The target is an HPr family phosphocarrier protein from Paenibacillus.

Target sequence: MEKQFTIKNPQGIHARPAGAIMKKATEYANAQIMLEFNGRKVSAKSITGVLTLGMKAGDIITVSAEGDQAAEAIDAVGAVLETVLD

Starting minibinder: PSDFEDEAREEMIRILAEIEELLQEDPDLGAVRRRFERYARKFEGHPDILREAREAFEFMIEAYR

The predicted pose of the binder on its target:
Amino acid sequence: MEKQFTIKNPQGIHARPAGAIMKKATEYANAQIMLEFNGRKVSAKSITGVLTLGMKAGDIITVSAEGDQAAEAIDAVGAVLETVLD
Amino acid sequence: PSDFEDEAREEMIRILAEIEELLQEDPDLGAVRRRFERYARKFEGHPDILREAREAFEFMIEAYR
């Protein structure tokens, strides 16, 4: 199960927004949550994985999940991806 | 940001990934913090990169407290 989201943060995804993504993903303990961009797929629960994607404003990211509450996890993580954080 | 700044940031991310692997194998937070600080000295000429590295490291270790 997967959905696409657009990065809204004008500075891209650095440590603070990456941390927020990771923290949201870890709220879904029984779901495997992945981010995919430019052929690279990483766990949303790994802050270094999130950072390595190099996500910039306007990039389209695929969020996929398996396990418990997968649909909810995708929407929640995607909402953070589309949030502008300082 | 220049190509040079981008290369430094990529190196920072590689170092953080090595630290994350160490935490997964042996969550000795004191030893891992000492290793991180040793690596972080390489970015003293890049204060923005160093700040991001420290922020990412603190998020990383919160899961092990």

Nothing here is measured: every structure and every effect on binding is a model's prediction.

## Mutant 1: position 59

The binder's Phe59, on helix 3, rests against target residues Gly19, Met22, Lys23 and Ile47. What's your call on asparagine in its place: keep, cut, or indifferent?

Result: Cut; predicted binding is far worse. The model cannot place the binder reliably. A small polar amide probably cannot cover the largely nonpolar patch under the ring.

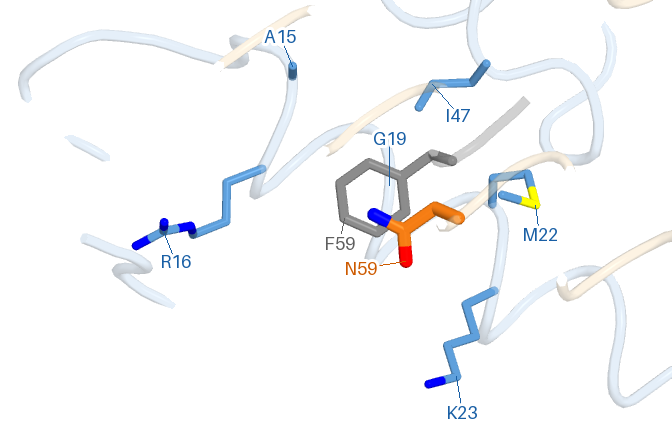
Asparagine (orange) in place of Phe59 (gray), with target residues in blue, including Gly19, Met22, Lys23 and Ile47. These views use one predicted model apiece and draw its polar contacts as dashes; the text counts only contacts that most of the models share.

## Mutant 2: positions 16, 60 and 62

The binder gets glutamate in place of Leu16, leucine in place of Met60 and glutamine in place of Glu62. Leu16, on helix 1, grazes target Thr48 and Leu51; on helix 3, Met60 meets target Ile47 and Glu62 forms a salt bridge with target Lys23. Is this a stronger binder?

Result: No, it is predicted to be far weaker. No trustworthy pose emerges. New charge near a nonpolar surface could be responsible, as could the lost salt bridge.

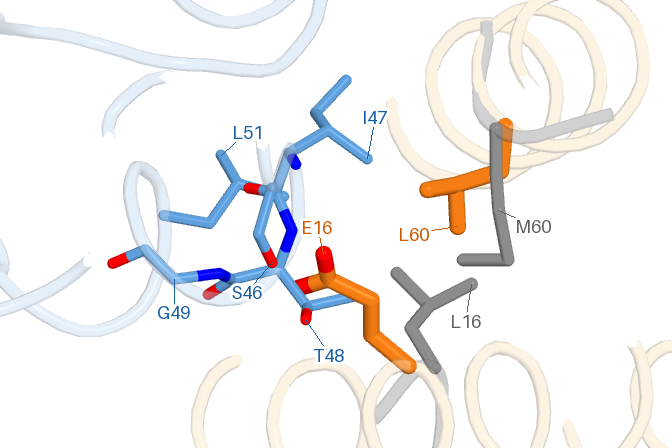
Glu16 and Leu60, overlaid on the incumbent's pose near target Ile47, Thr48 and Leu51.

## Mutant 3: positions 17, 20 and 55

The binder's Ala17 brushes target Thr48, Glu20 hydrogen-bonds to target Ser46 and Thr48, and Glu55 pairs with target Arg16. With methionine, isoleucine and arginine in their respective places, does it gain or lose affinity?

Result: It loses a great deal of predicted affinity. Its placement becomes uncertain. Isoleucine cannot make glutamate's hydrogen bonds, and arginine may repel target Arg16.

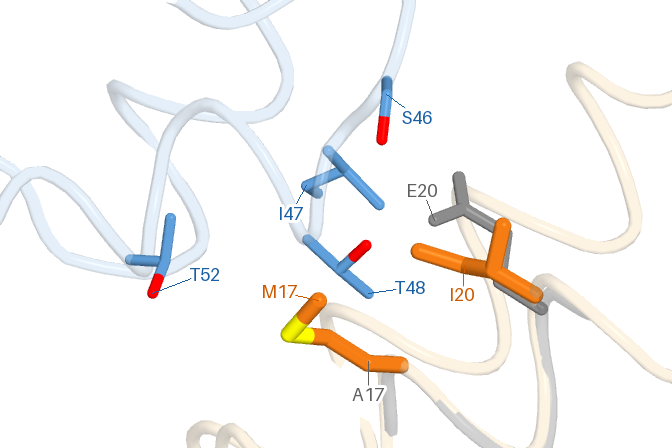
Ile20 and Met17, overlaid on the incumbent's pose near target Ser46 and Thr48.

## Mutant 4: position 55

Threonine goes in place of the binder's Glu55, the helix 3 salt-bridge partner of target Arg16. Does binding go up, go down, or stay flat?

Result: Flat, by prediction, so the starting design remains the incumbent. Thr55 contacts target Ala15 and the binder's Ala17 settles against target Thr48, while its Arg9 stops packing against target His14. The gains and losses may cancel.

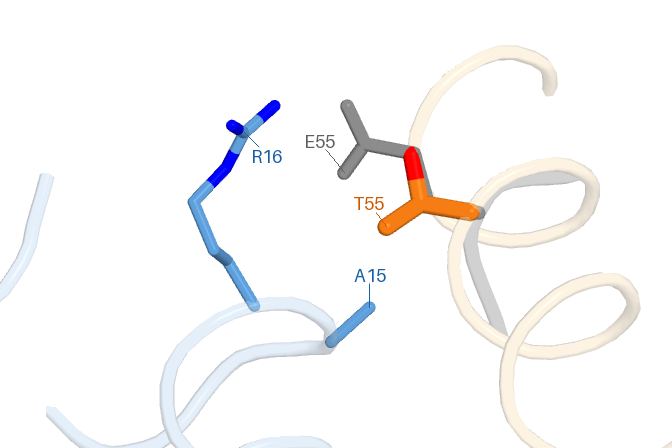
Threonine in place of Glu55, beside target Ala15 and Arg16.

## Mutant 5: positions 20, 59 and 62

The binder takes glutamine in place of Glu20, asparagine in place of Phe59 and aspartate in place of Glu62. The originals engage the target at Ser46 and Thr48, the Met22 patch, and Lys23, respectively. Is the interaction likely to be reinforced?

Result: No, it is predicted to be severely undermined. The model finds no dependable arrangement. Asn59 does that alone, so the other changes are hard to judge.

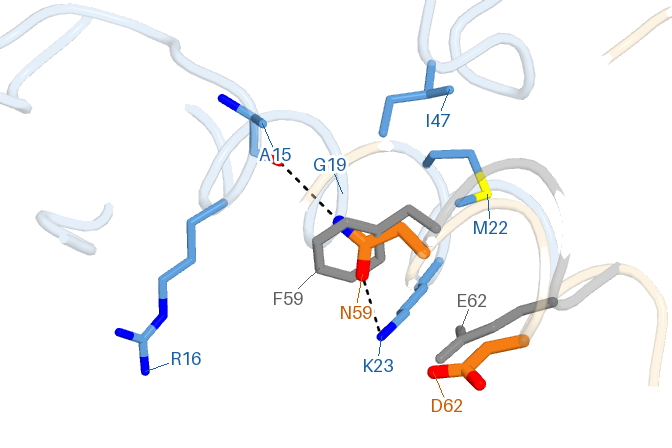
Asn59 and Asp62, with target Gly19, Met22, Lys23 and Ile47.

## Mutant 6: positions 13, 20 and 59

Aspartate goes in place of the binder's Ile13, which leans on target Leu51. Glutamines replace both the hydrogen-bonding Glu20 and Phe59, which covers the target's Met22 patch. Keep, cut, or indifferent?

Result: Cut; modelled binding worsens sharply. No convincing complex forms, plausibly because hydrophobic contacts on both helices turn polar.

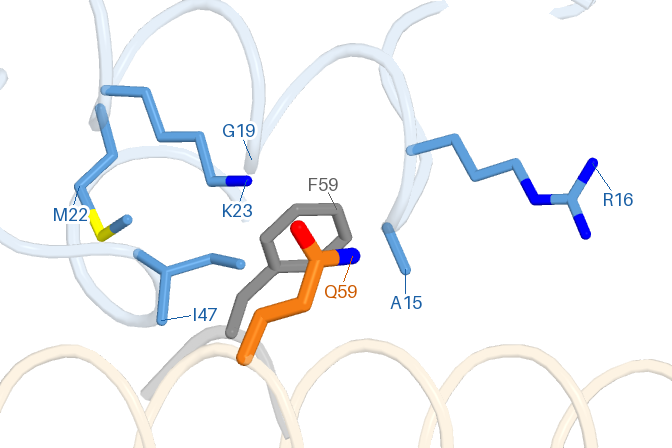
Gln59, overlaid on the incumbent's pose near target Met22 and Ile47.

## Mutant 7: positions 13, 20 and 55

The binder gets phenylalanine in place of Ile13, glutamine in place of Glu20 and tyrosine in place of Glu55. The old target partners are Leu51, the Ser46 and Thr48 pair, and Arg16, respectively. Is this a stronger binder?

Result: No, it is computed to be much weaker. Its pose is unresolved. The rings may crowd the interface, or position 20 may need its charge.

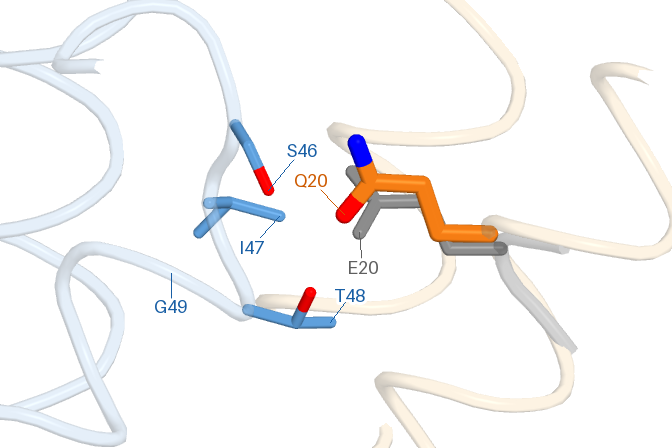
Gln20, overlaid on the incumbent's pose near target Ser46 and Thr48.

## Mutant 8: positions 9, 56 and 60

The binder's Arg9 hydrogen-bonds to target His14, Ala56 only skims target Ala15, Ile47 and Leu51, and Met60 touches target Ile47. With tyrosine, valine and leucine in their respective places, does it gain or lose affinity?

Result: It gains predicted affinity and becomes the incumbent. Tyr9 keeps the hydrogen bond, Leu60 keeps the packing, and Val56 presses against the residues alanine hardly reaches. The binder's Ala17 also meets target Thr48. Better filling at position 56 is a plausible reason, though no mutant isolates it.

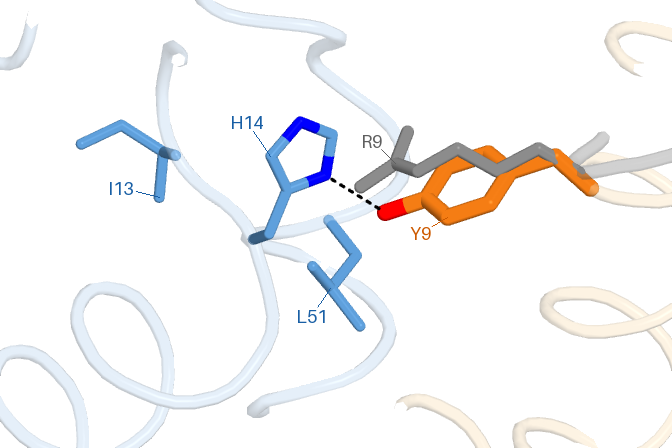
Tyrosine in place of Arg9, with target Ile13, His14 and Leu51.

## Mutant 9: positions 16, 57 and 63

The binder takes methionine in place of Leu16, tyrosine in place of Phe57 and valine in place of Ala63. Leu16 grazes target Thr48; the others make no lasting target contact. Is binding up, down, or flat?

Result: Up, in the model, and all three changes carry forward. Val63 reaches target Met22, while Met16 and Tyr57 add no contact. Relative to mutant 8, the binder's Glu62 gains packing and a salt bridge with target Lys23, though Val56 loses target Leu51 and Glu52 loses a hydrogen bond to target His14. Wider hydrophobic coverage may explain the gain.

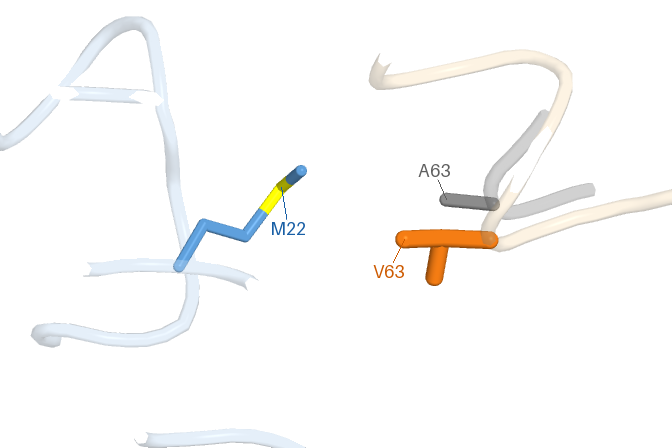
Valine in place of Ala63, beside target Met22.

## Mutant 10: position 55 again

In this incumbent, Glu55 only brushes target Ala15 and Arg16. Is threonine in its place likely to reinforce the interaction?

Result: Yes, reinforcement is predicted, making this the incumbent. Thr55 nestles against both target residues, although the binder's Glu52 stops packing against target His14. The same change is neutral in mutant 4; perhaps it helps here because there is no salt bridge left to sacrifice.

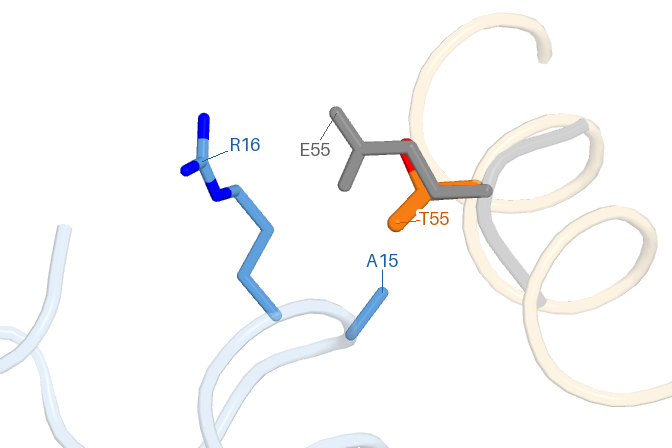
Threonine in place of Glu55, with target Ala15 and Arg16.

## Mutant 11: positions 17, 59 and 63

Isoleucines go in place of the binder's Ala17 and Val63, which touch target Thr48 and Met22 respectively. Tyrosine replaces Phe59 on the patch around target Gly19. Keep, cut, or indifferent?

Result: Cut; expected binding is far worse. The new side chains keep most of the packing, but the binder's Glu20 loses its hydrogen bonds to target Ser46 and the Ile47 backbone. Extra bulk may shift the binder, a cost that renewed contact between its Glu52 and target His14 apparently cannot offset.

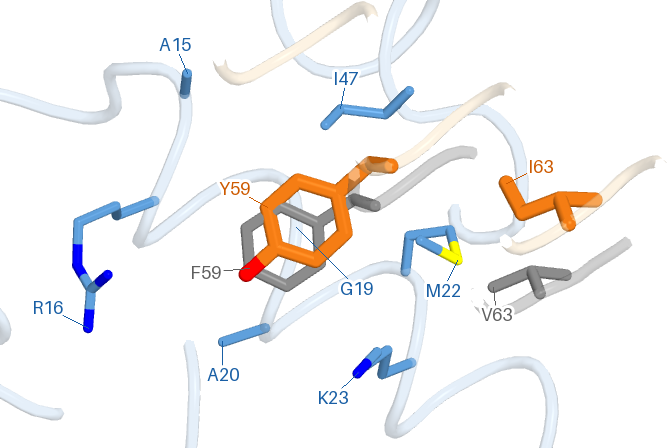
Tyr59 and Ile63, with target Gly19, Met22, Lys23 and Ile47.

## Mutant 12: positions 7, 27 and 48

The binder gets arginine in place of Glu7 on helix 1, threonine in place of Pro27 in a loop, and tyrosine in place of Asp48 on helix 3. None of the originals consistently touches the target. Is this a stronger binder?

Result: Yes, it is predicted to be stronger and becomes the incumbent. Tyr48 hydrogen-bonds to target His14, probably thanks to its longer reach. Arg7 and Thr27 stay off the interface but could contribute indirectly.

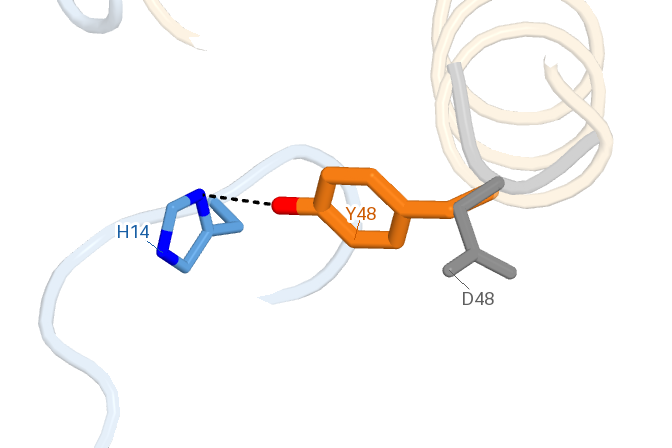
Tyrosine in place of Asp48, beside target His14.

## Mutant 13: positions 16, 17 and 59

Prolines go in place of the binder's Met16 and Ala17, both beside target Thr48, and tyrosine in place of Phe59 on the target's Met22 patch. Is affinity gained or lost?

Result: Lost, by a wide predicted margin. The model cannot settle on a pose. Proline lacks the backbone NH that helices rely on, so two in a row likely disrupt helix 1.

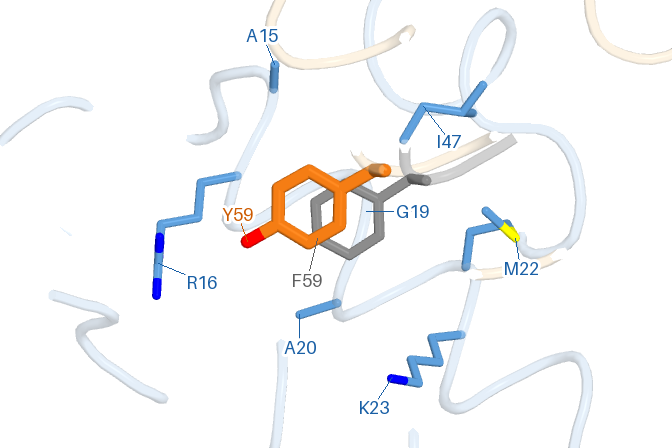
Tyrosine in place of Phe59, with target Gly19, Met22, Lys23 and Ile47.

## Mutant 14: position 3

Proline goes in place of the binder's Asp3, which opens helix 1 and has no regular target partner. Is binding up, down, or flat?

Result: Flat, as modelled, and the incumbent stays. Pro3 finds no partner either. A helix's first turn generally tolerates proline, which may be why little changes.

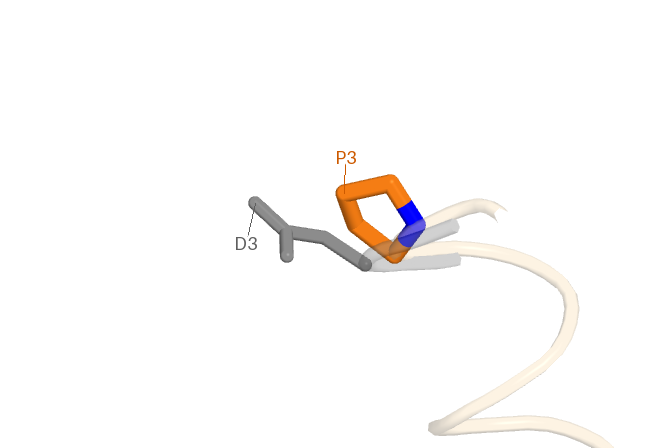
Proline in place of Asp3, with no target residue near enough to draw.

## Mutant 15: positions 17, 20 and 52

The binder's Ala17 touches target Thr48, Glu20 hydrogen-bonds across target Ser46, Ile47 and Thr48, and Glu52 bonds to the backbone of target Ala15. Are glycine, aspartate and asparagine in their respective places likely to reinforce the interaction?

Result: No, it is expected to be badly undermined. No reliable docking emerges. The shorter side chains may miss their partners, and glycine may loosen the helix.

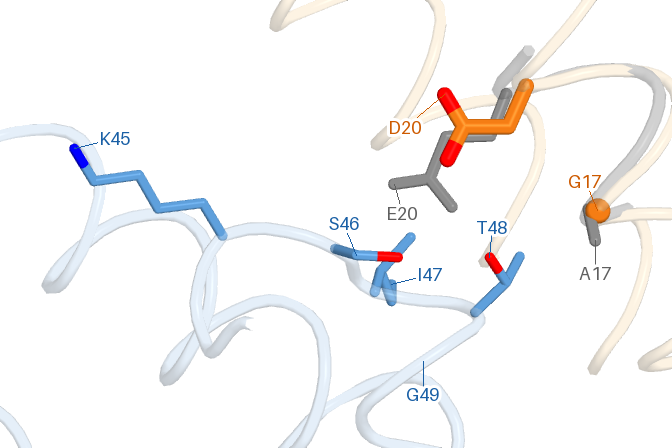
Asp20 and Gly17, with target Ser46, Ile47 and Thr48.

## Mutant 16: positions 20, 52 and 62

The binder takes serine in place of Glu20, valine in place of Glu52 and aspartate in place of Glu62. These glutamates hold the target's Ser46 to Thr48 stretch, Ala15 backbone and Lys23, respectively. Keep, cut, or indifferent?

Result: Cut; predicted binding falls steeply. The binder's position is left in doubt. Serine and aspartate probably lack the reach, and valine's side chain cannot hydrogen-bond.

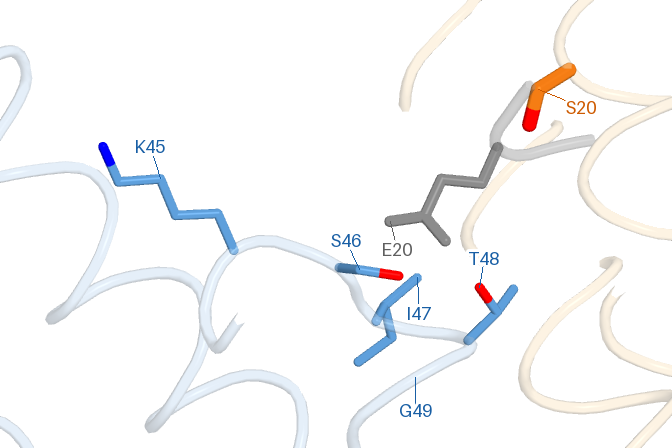
Serine in place of Glu20, with target Ser46, Ile47 and Thr48.

## What the target wants

The best design is mutant 12, which also carries the changes from mutants 8, 9 and 10. It is predicted to bind far better than the start, with a confidently modelled interface.

Final sequence: PSDFEDRAYEEMIRIMAEIEELLQEDTDLGAVRRRFERYARKFEGHPYILREARTVYEFLIEVYR

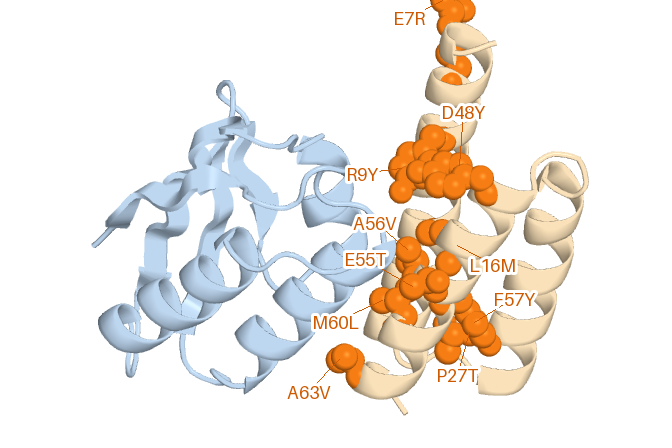
The final complex, with the target pale blue, the binder pale orange and side chains that differ from the start as orange spheres.

The predictions favor a hydrophobic strip along the binder's helix 3, centered on Phe59 over target Gly19, Met22, Lys23 and Ile47. Modest branched side chains surround it: Thr55 and Val56 at target Ala15, Leu60 at target Ile47, and Val63 at target Met22. On helix 1, Ile13 covers target Leu51 and little Ala17 fits against target Thr48.

At the edges, they favor polar side chains with reach: Glu20 for target Ser46 to Thr48, Glu52 for the backbone of target Ala15, Tyr48 for target His14, and Glu62 for target Lys23.

They argue most directly against a small polar residue at binder position 59. Every other mutant that replaces Phe59 or Glu20 also fares far worse, as do those with mid-helix prolines or acidic residues at positions 13 or 16. Those mutants all combine changes, so the individual warnings are less certain.